# Varying a nanobody against a Rhizobium MurR/RpiR regulator

The target is a MurR/RpiR family transcriptional regulator from Rhizobium.

Target sequence: MTEAHAELTGRMLDADFWMRVRCRHDGCFAPLAKLAAEHPDVFAFESGLQIAKRCQTSQTTVVRFAHHLGFEGFSQMKRAFRLALRSRIRAIN

Starting nanobody, numbered sequentially along the chain: QVKLEESGGGSVQAGGSLRLSCAASGHIFVLADMGWFRQVPGKEREGVARIELLYDKTWYADSVRDRFTISQDNAKNTVYLQMNSLKLEDTAIYYCTLKEFRLGLLSSAREVWGQGTQVTVSS

Computed backbone of the complex, before any changes:
């Protein structure tokens, strides 16, 4: 990982990364990792409450998920997803 | 705050084996590397082995390759260093290390060191 440092946009949209996160966590983070793998747009555009409802968990757990990924909180995580999606659209076009 | 709890050090005769353990307590980032450095008094610290926790990817110093094996237990946030065919030159203080990386943004790595455990190999 030291050579494969987290890239600004690549990991956020990498389904293999999220599946590894899901498999590493059997608890409350697994549904969040699954959702990130399948629907990163949900993380980019929906509120922490909406994400929590989709995953049958709490907003506190969504915030803890953000901290586990290294973000300062939900808002920073959400912005990272938005940036990653914007960069992918630019690369495709 | 993350703390590292080391165990498994001690004395052994050359050719013997030891297993070091290092448990990370507290919340760690999903992108984290763990491993060991060692230091002989009067010499520079040197990297021994490292594992990327998420990807299970390992690295070994040439001097220990094929004799030492690093592995992890995800459920316990613990890594192990199996040291086989120990030599006199393996005598050192072994420090567990944790390095964490932030997802999605350019950010500094965080680094945590254990207090060290003595490994002594005698003839």
């Amino acid at each position: 990982m030291t050579e494969a440092h987290a890239e600004l946009t690549g990991r956020m949209l990498d389904a293999d990364f999220w599946m590894r996160v899901r498999c590493r966590h059997d608890g409350c983070f697994a549904p969040l990792a699954k959702l990130a793998a399948e629907h990163p747009d949900v993380f980019a555009f929906e509120s922490g409450l909406q994400i929590a409802k989709r995953c049958q968990t709490s907003q506190t757990t969504v915030v803890r998920f953000a901290h586990h990924l290294g973000f300062e909180g939900f808002s920073q995580m959400k912005r990272a997803f938005r940036l990653a999606l914007r960069s992918r659209i630019r690369a495709i076009n | 705050q993350v703390k590292l709890e080391e165990s498994g050090g001690g004395s052994v005769q050359a050719g013997g084996s030891l297993r070091l353990s290092c448990a990370a307590s507290g919340h760690i980032f999903v992108l984290a590397d763990m491993g060991w450095f060692r230091q002989v008094p009067g010499k520079e610290r040197e990297g021994v082995a490292r594992i990327e926790l998420l990807y299970d990817k390992t690295w070994y110093a040439d001097s220990v390759r094929d004799r030492f094996t690093i592995s992890q237990d995800n459920a316990k946030n613990t890594v192990y260093l199996q040291m086989n065919s120990l030599k006199l030159e393996d005598t050192a203080i072994y420090y567990c290390t944790l390095k964490e990386f932030r997802l999605g943004l350019l950010s500094s790595a965080r680094e945590v060191w254990g207090q060290g455990t003595q490994v002594t190999v005698s003839s």

All structures and outcomes here were computed by a prediction model, not measured, and real binding may differ.

## 1. Leu105→Ile

The nanobody's Leu105, in CDR3, rested against the target's Phe71 and Gln76. Replacing it with isoleucine was predicted to be neutral, and the starting design stayed. Isoleucine only grazed those residues and Leu8, suggesting that snug packing here mattered little.

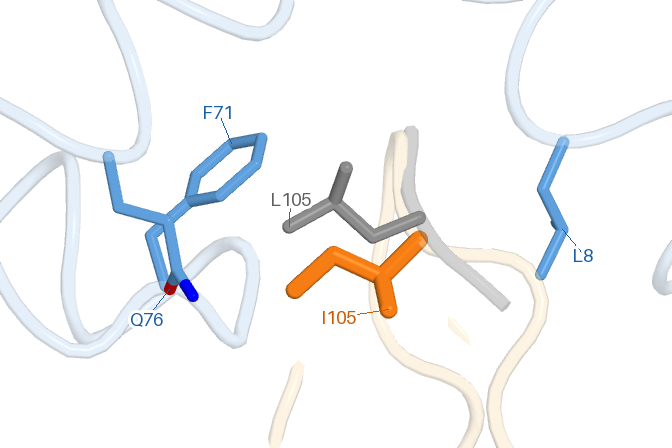
Leu105→Ile near the target's Leu8, Phe71 and Gln76, with the old side chain gray, the new one orange and target residues blue. Throughout, dashed lines are the polar contacts of just the one model drawn; some don't hold up in repeat predictions, and the text doesn't count them.

## 2. Gly104→Ala

Next door, Gly104 brushed the target's Leu8 and Met12. Alanine was predicted to be harmless but was not adopted. Its methyl group met the target's Phe71, apparently fitting without adding much.

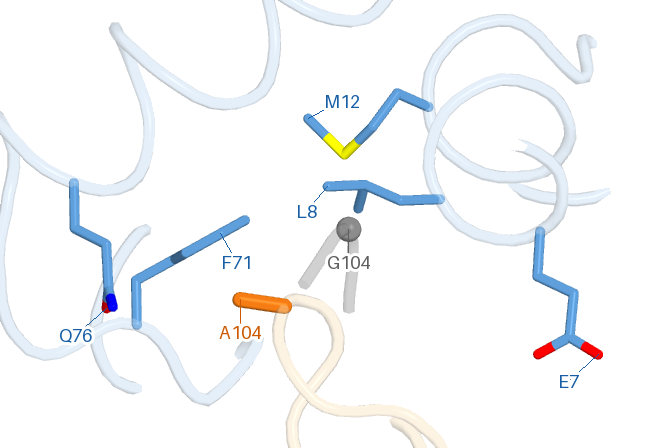
Gly104→Ala with the target's Leu8, Met12 and Phe71.

## 3. Tyr55→Leu

In CDR2, Tyr55 lay against the target's Arg11 and Arg20 and hydrogen-bonded to Arg11. Leucine was expected to reduce affinity sharply, and the model could not place this variant reliably. An aromatic ring can stack with arginine's flat, charged end, which leucine probably could not mimic.

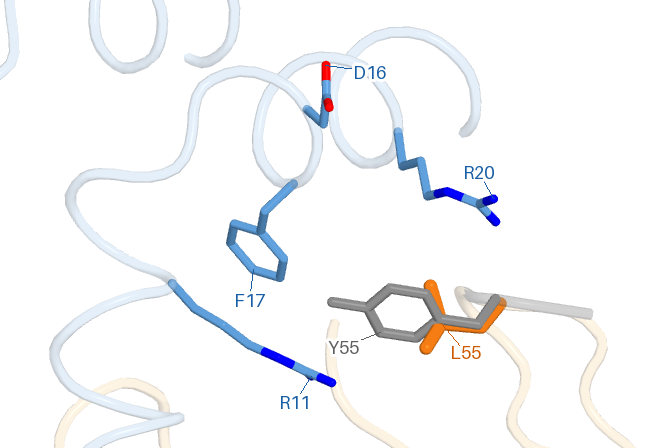
Tyr55→Leu with the target's Arg11, Phe17 and Arg20.

## 4. Leu105→Val

This variant shortened Leu105, the neighbor of the target's Phe71 and Gln76, to valine. Affinity was expected to stay about the same, so leucine remained. Valine just reached Gln76, while the binder's Leu54 picked up the target's Arg24. Position 105 again looked tolerant.

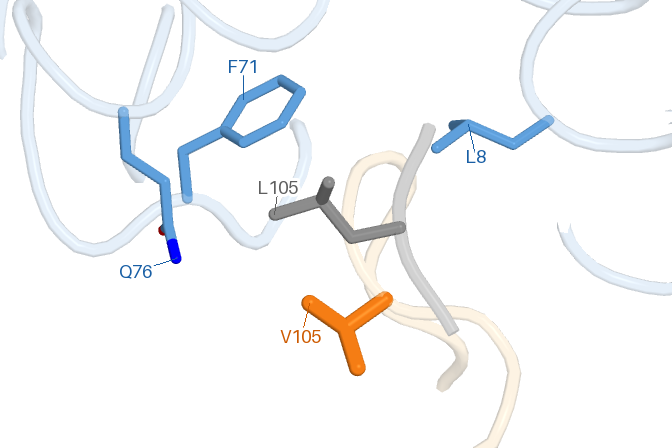
Leu105→Val near the target's Phe71 and Gln76.

## 5. Arg50→Lys and Arg102→Tyr

Arg50 in CDR2 had no consistent target contact, whereas Arg102 in CDR3 leaned on the target's Gly70 and hydrogen-bonded to its backbone. The pair was predicted to be harmful. Lys50 also stayed clear of the target, Tyr102 hardly met Gly70, and the binder's Leu103 lost the target's Trp18. A looser CDR3 fit may be responsible, though neither replacement was tested alone.

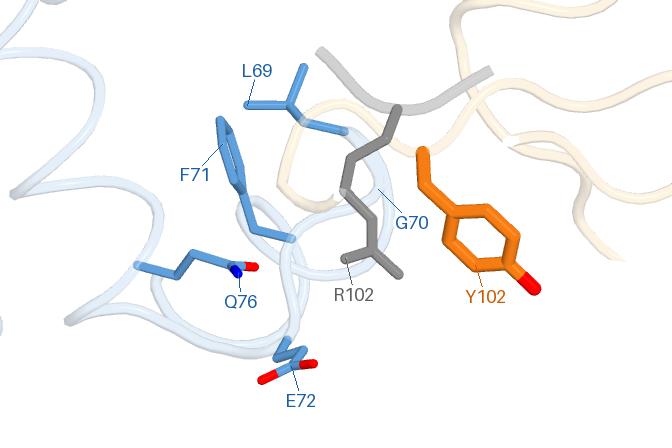
Arg102→Tyr beside the target's Leu69, Gly70 and Phe71.

## 6. Leu54→Trp and Arg102→Phe

Leu54 in CDR2 nestled against the target's Phe17, Arg20 and Val21, and Arg102 held Gly70. Aromatic residues at both positions were predicted to be strongly deleterious. No dependable binding arrangement emerged. Tryptophan may have crowded the helix surface, but phenylalanine could also be to blame.

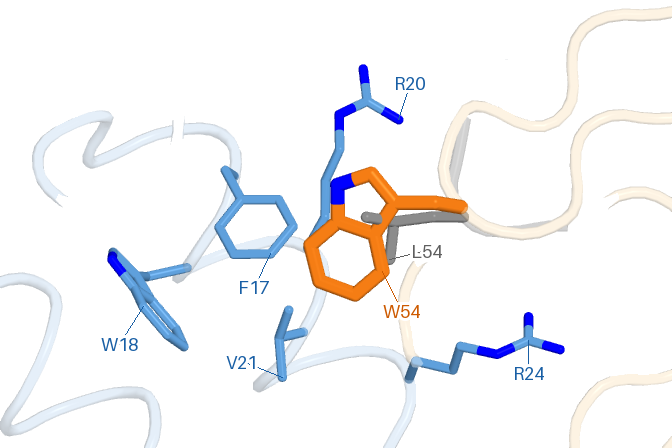
Leu54→Trp, overlaid on the earlier pose, with the target's Phe17, Arg20 and Val21.

## 7. Leu53→Ile and Tyr55→Lys

The backbone of CDR2's Leu53 hydrogen-bonded to the target's Arg24, while Tyr55 engaged Arg11 and Arg20. These replacements were expected to hurt badly, and the modelled placement was uncertain. Lysine removed the ring and brought positive charge toward arginines, a plausible cause, although isoleucine's share is unknown.

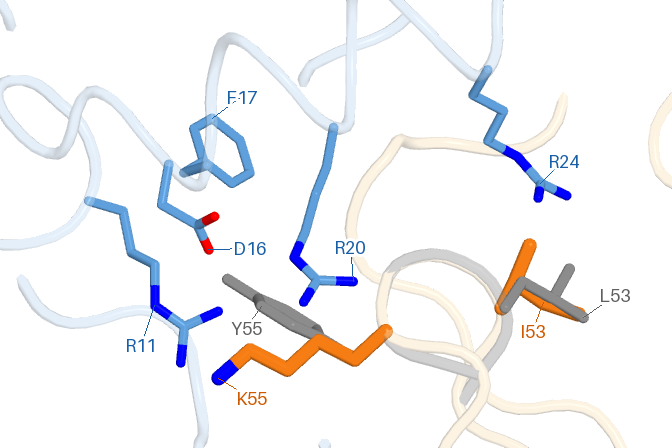
Tyr55→Lys and Leu53→Ile, overlaid on the earlier pose, with the target's Arg11, Arg20 and Arg24.

## 8. Tyr55→Asn

Asparagine took the place of the tyrosine beside the target's Arg11 and Arg20. It was predicted to be deleterious, again without a trustworthy pose. A small hydrogen-bonding group seemed no substitute for the ring.

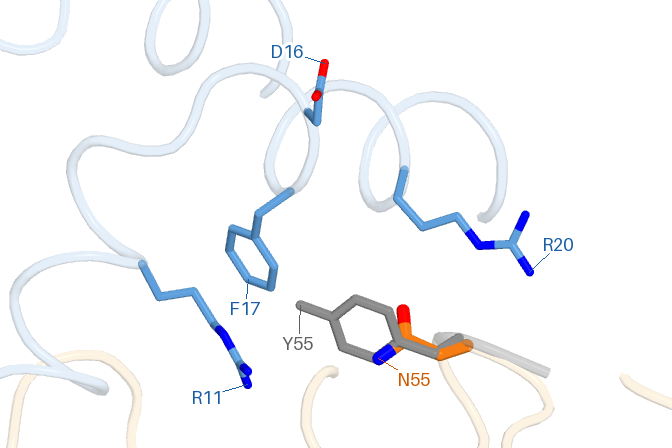
Tyr55→Asn with the target's Arg11, Asp16 and Arg20.

## 9. Phe29→Leu and Leu103→Met

Phe29 in CDR1 touched the target's Gly70. Leu103 in CDR3 sat among the target's Arg11, Met12, Phe17, Trp18, Leu69 and Phe71, with a backbone hydrogen bond to Leu69. The pair was expected to enhance affinity and became the best design so far.

Leu29 added the target's His68, to which the binder's His27 now hydrogen-bonded. Met103 kept its backbone bond and traded Met12 and Trp18 for Leu8, while the binder's Arg102 lost its bond to Gly70. Flexible methionine may suit this largely hydrophobic pocket, but the improved fit around His68 could matter as much.

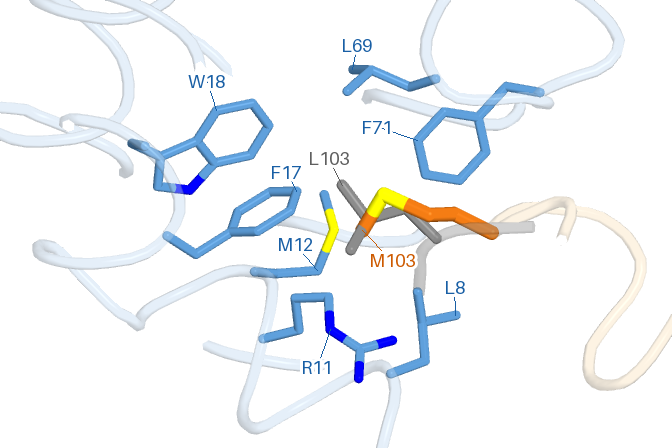
Leu103→Met among the target's Leu8, Arg11, Phe17, Leu69 and Phe71.

## 10. Tyr55→Asp

In the updated design, Tyr55 lay against the target's Arg20. Aspartate was predicted to be harmful, even though it formed a salt bridge with that arginine. The binder's Leu54 gained the target's Arg24, and Met103 exchanged Arg11 for Trp18. Even a complementary charge apparently could not make up for tyrosine's broad face.

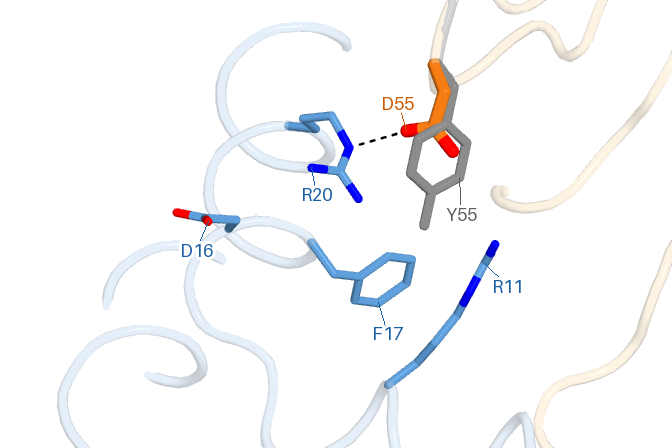
Tyr55→Asp with the target's Arg11 and Arg20.

## 11. Val30→Ala

CDR1's Val30 contacted the target's Phe17, Val21, His68 and Leu69, and its backbone hydrogen-bonded to that of His68. Alanine was predicted to be beneficial and was carried forward. It retained only His68, including the bond, and the binder's Leu54 gained the target's Arg24. Perhaps the smaller side chain let the loop settle more comfortably.

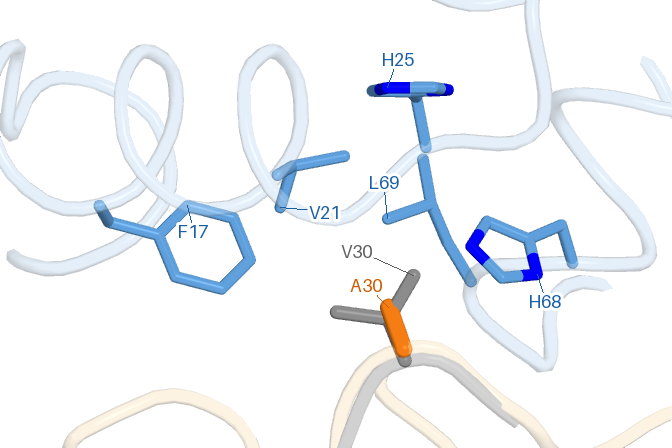
Val30→Ala with the target's Phe17, Val21, His68 and Leu69.

## 12. Arg102→Pro

In the best design so far, Arg102 once more hydrogen-bonded to the target's Gly70 and rested on it. Proline was expected to help, and it was kept. It stayed against Gly70 without the bond. Its ring restricts the backbone and may have steadied CDR3 just before Met103.

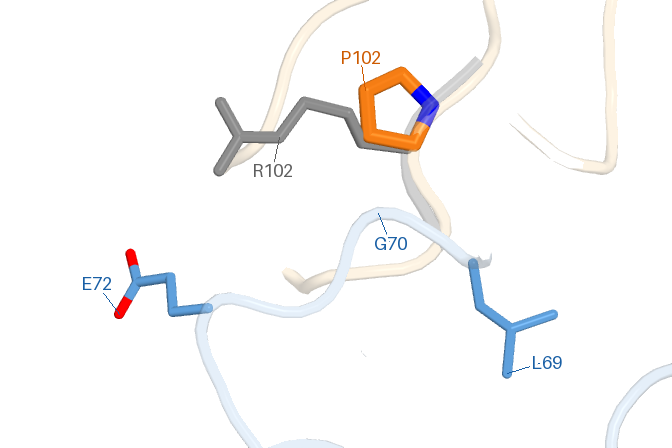
Arg102→Pro beside the target's Leu69 and Gly70.

## 13. Ala30→Met and Leu54→Pro

Ala30 touched the target's His68 and shared a backbone bond with it, while Leu54 covered Phe17, Arg20, Val21 and Arg24. This variant was predicted to be very harmful.

Met30 reached further, adding the target's Val21, His25, Phe29, Phe65 and Leu69, but Pro54 lost Arg24. The binder's Leu53 also lost its bond to Arg24 and Leu31 left Phe17, despite a new salt bridge from the binder's Asp56 to Arg24. Crowding by methionine or distortion by proline could explain the outcome.

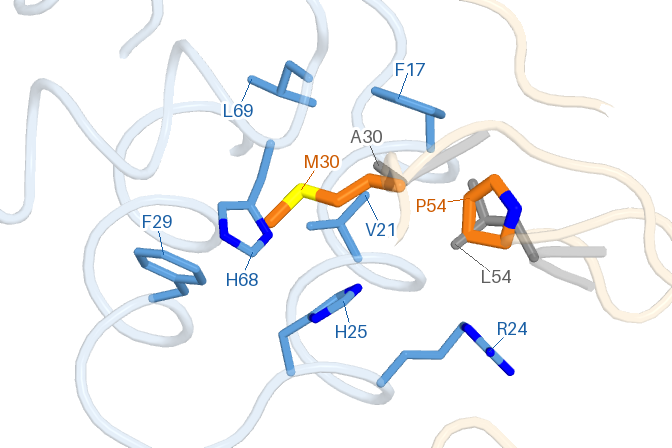
Ala30→Met and Leu54→Pro with the target's Phe17, Val21, Arg24 and His68.

## 14. Leu106→Pro and Ser107→Gly

Further along CDR3, Leu106 had no lasting target contact and Ser107 skimmed the target's Gly70. Together the replacements were predicted to be helpful, giving a new best design so far.

Pro106 settled on Ala4, His5 and Leu8 of the target's first helix, with Gly107 just reaching Ala4. The binder's Gly104 gained a backbone hydrogen bond to the target's Gln76. Rigid proline and flexible glycine may jointly have let the loop turn toward this helix.

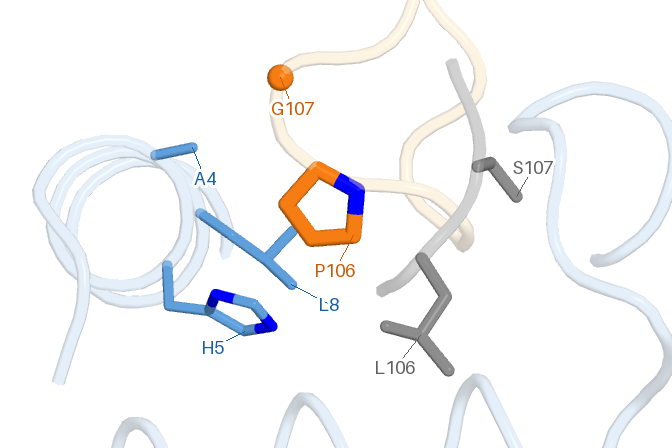
Leu106→Pro and Ser107→Gly by the target's Ala4, His5 and Leu8, with the old binder overlaid on the new pose.

## 15. Leu53→Tyr and Pro106→Ile

Leu53 supplied a backbone bond to the target's Arg24, and Pro106 sat on Ala4, His5 and Leu8. A large drop in affinity was expected.

The nanobody shifted: Tyr53 bonded to the backbone of the target's Val21, and Ile106 moved to Glu72. The binder's Ile28 lost its bond to His68, and Leu54 left Phe17 for Glu7 and Leu8. Either the added bulk or the lost proline may have displaced it.

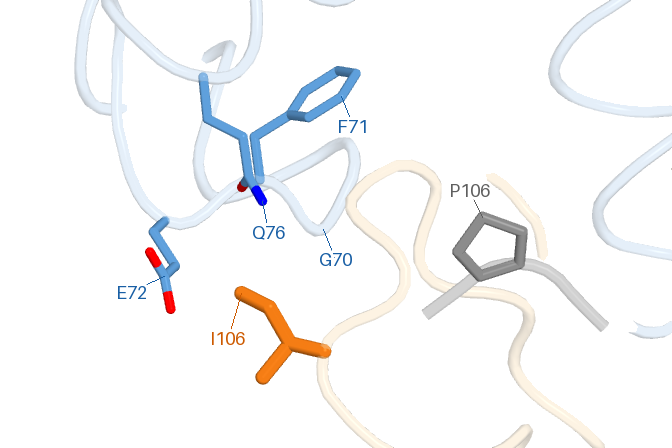
Pro106→Ile near the target's Phe71 and Glu72, with the old binder overlaid on the new pose.

## 16. Leu31→Tyr and Gly104→Ile

Leu31 in CDR1 touched the target's Arg11 and Phe17, while Gly104 made backbone bonds to Gly70 and Gln76. The combination was predicted to be highly deleterious.

Tyr31 kept only Arg11. Ile104 pressed on Phe71 and Gln76 without either bond, and the binder's Pro106 came off the first helix. Alanine had been tolerated at 104 in the earlier loop, so isoleucine's bulk is a suspect, though tyrosine may have contributed.

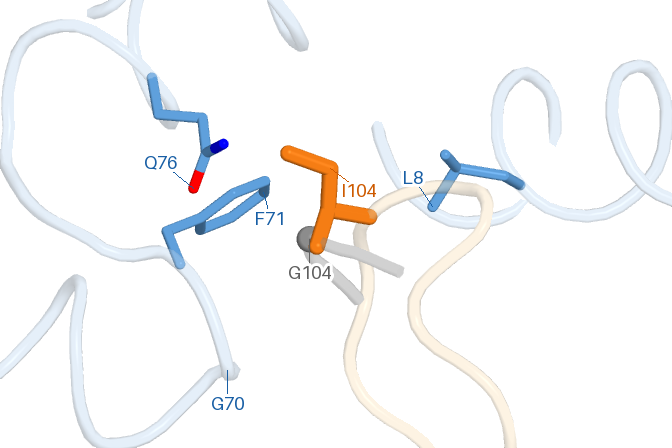
Gly104→Ile with the target's Gly70, Phe71 and Gln76.

## 17. Leu53→Phe

Here only Leu53, with its backbone bond to the target's Arg24, was replaced. Phenylalanine was expected to hurt considerably.

Its ring lay on the target's Phe17, Arg20, Val21 and Arg24, and its backbone bonded to Arg20. The pose shifted, with the binder's Leu54 losing Arg20 and Val21 and Leu31 losing Arg11. The ring seemed to take over Leu54's patch and push the nanobody out of register.

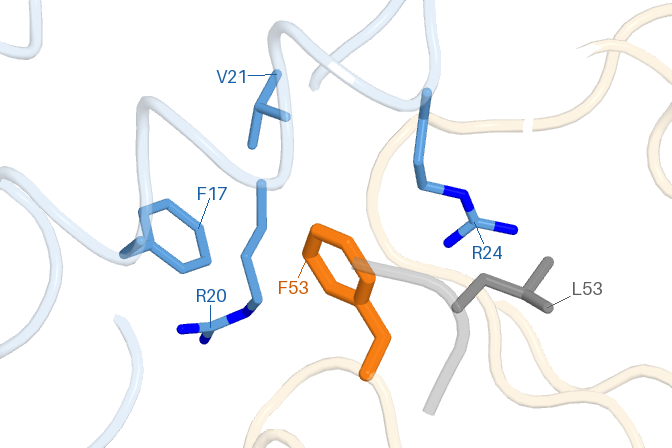
Leu53→Phe with the target's Phe17, Arg20, Val21 and Arg24, and the old binder overlaid on the new pose.

## 18. Leu53→Trp and Gly104→Tyr

Both residues bonded through their backbones, Leu53 to the target's Arg24 and Gly104 to Gly70 and Gln76. The replacements were predicted to be severely harmful, and the model found no convincing complex. Either large ring could have obstructed these close approaches.

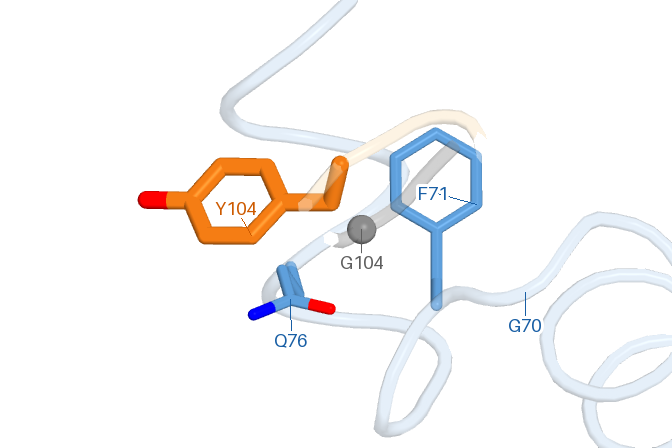
Gly104→Tyr with the target's Gly70, Phe71 and Gln76.

## The final design

Variant 14 was the best overall, combining Phe29→Leu, Val30→Ala, Arg102→Pro, Leu103→Met, Leu106→Pro and Ser107→Gly. It was predicted to bind far better than the starting nanobody, with a confidently modelled interface.

Final sequence: QVKLEESGGGSVQAGGSLRLSCAASGHILALADMGWFRQVPGKEREGVARIELLYDKTWYADSVRDRFTISQDNAKNTVYLQMNSLKLEDTAIYYCTLKEFPMGLPGSAREVWGQGTQVTVSS

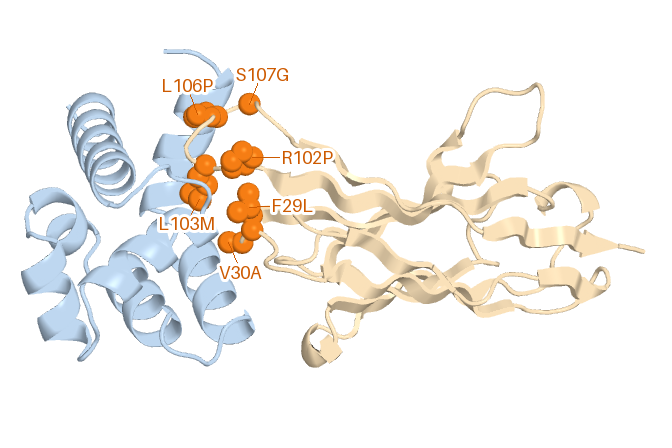
The final complex, with the target pale blue, the binder pale orange and side chains that differ from the start as orange spheres.

## What this target wants from a binder

The predictions favor close backbone contact with the target's His68 to Gly70, made by binder positions 28, 30, 103 and 104. Small residues suited 30 and 104, and proline suited 102. Position 103 took a hydrophobic side chain into the pocket lined by the target's Leu8, Phe17, Leu69 and Phe71, with methionine favored alongside Leu29. The binder's Pro106 and Gly107 together extended the interface to the first helix, while 105 tolerated leucine, isoleucine or valine.

Along the target's Phe17 to Arg24, the predictions favor keeping the binder's Leu31, Leu53 and Leu54, and especially the ring of Tyr55 against Arg20. The framework's Gln72 and Asn74 provided polar partners for the target's Arg24.

They argue against aromatic bulk at 53 and against trading Tyr55 for an aliphatic, small polar or charged residue. Large side chains at 30, 31, 54 and 104, aromatics at 102 and proline at 54 also look risky, though these were tested only in pairs. Extra contacts did not pay when they came at the expense of the existing fit.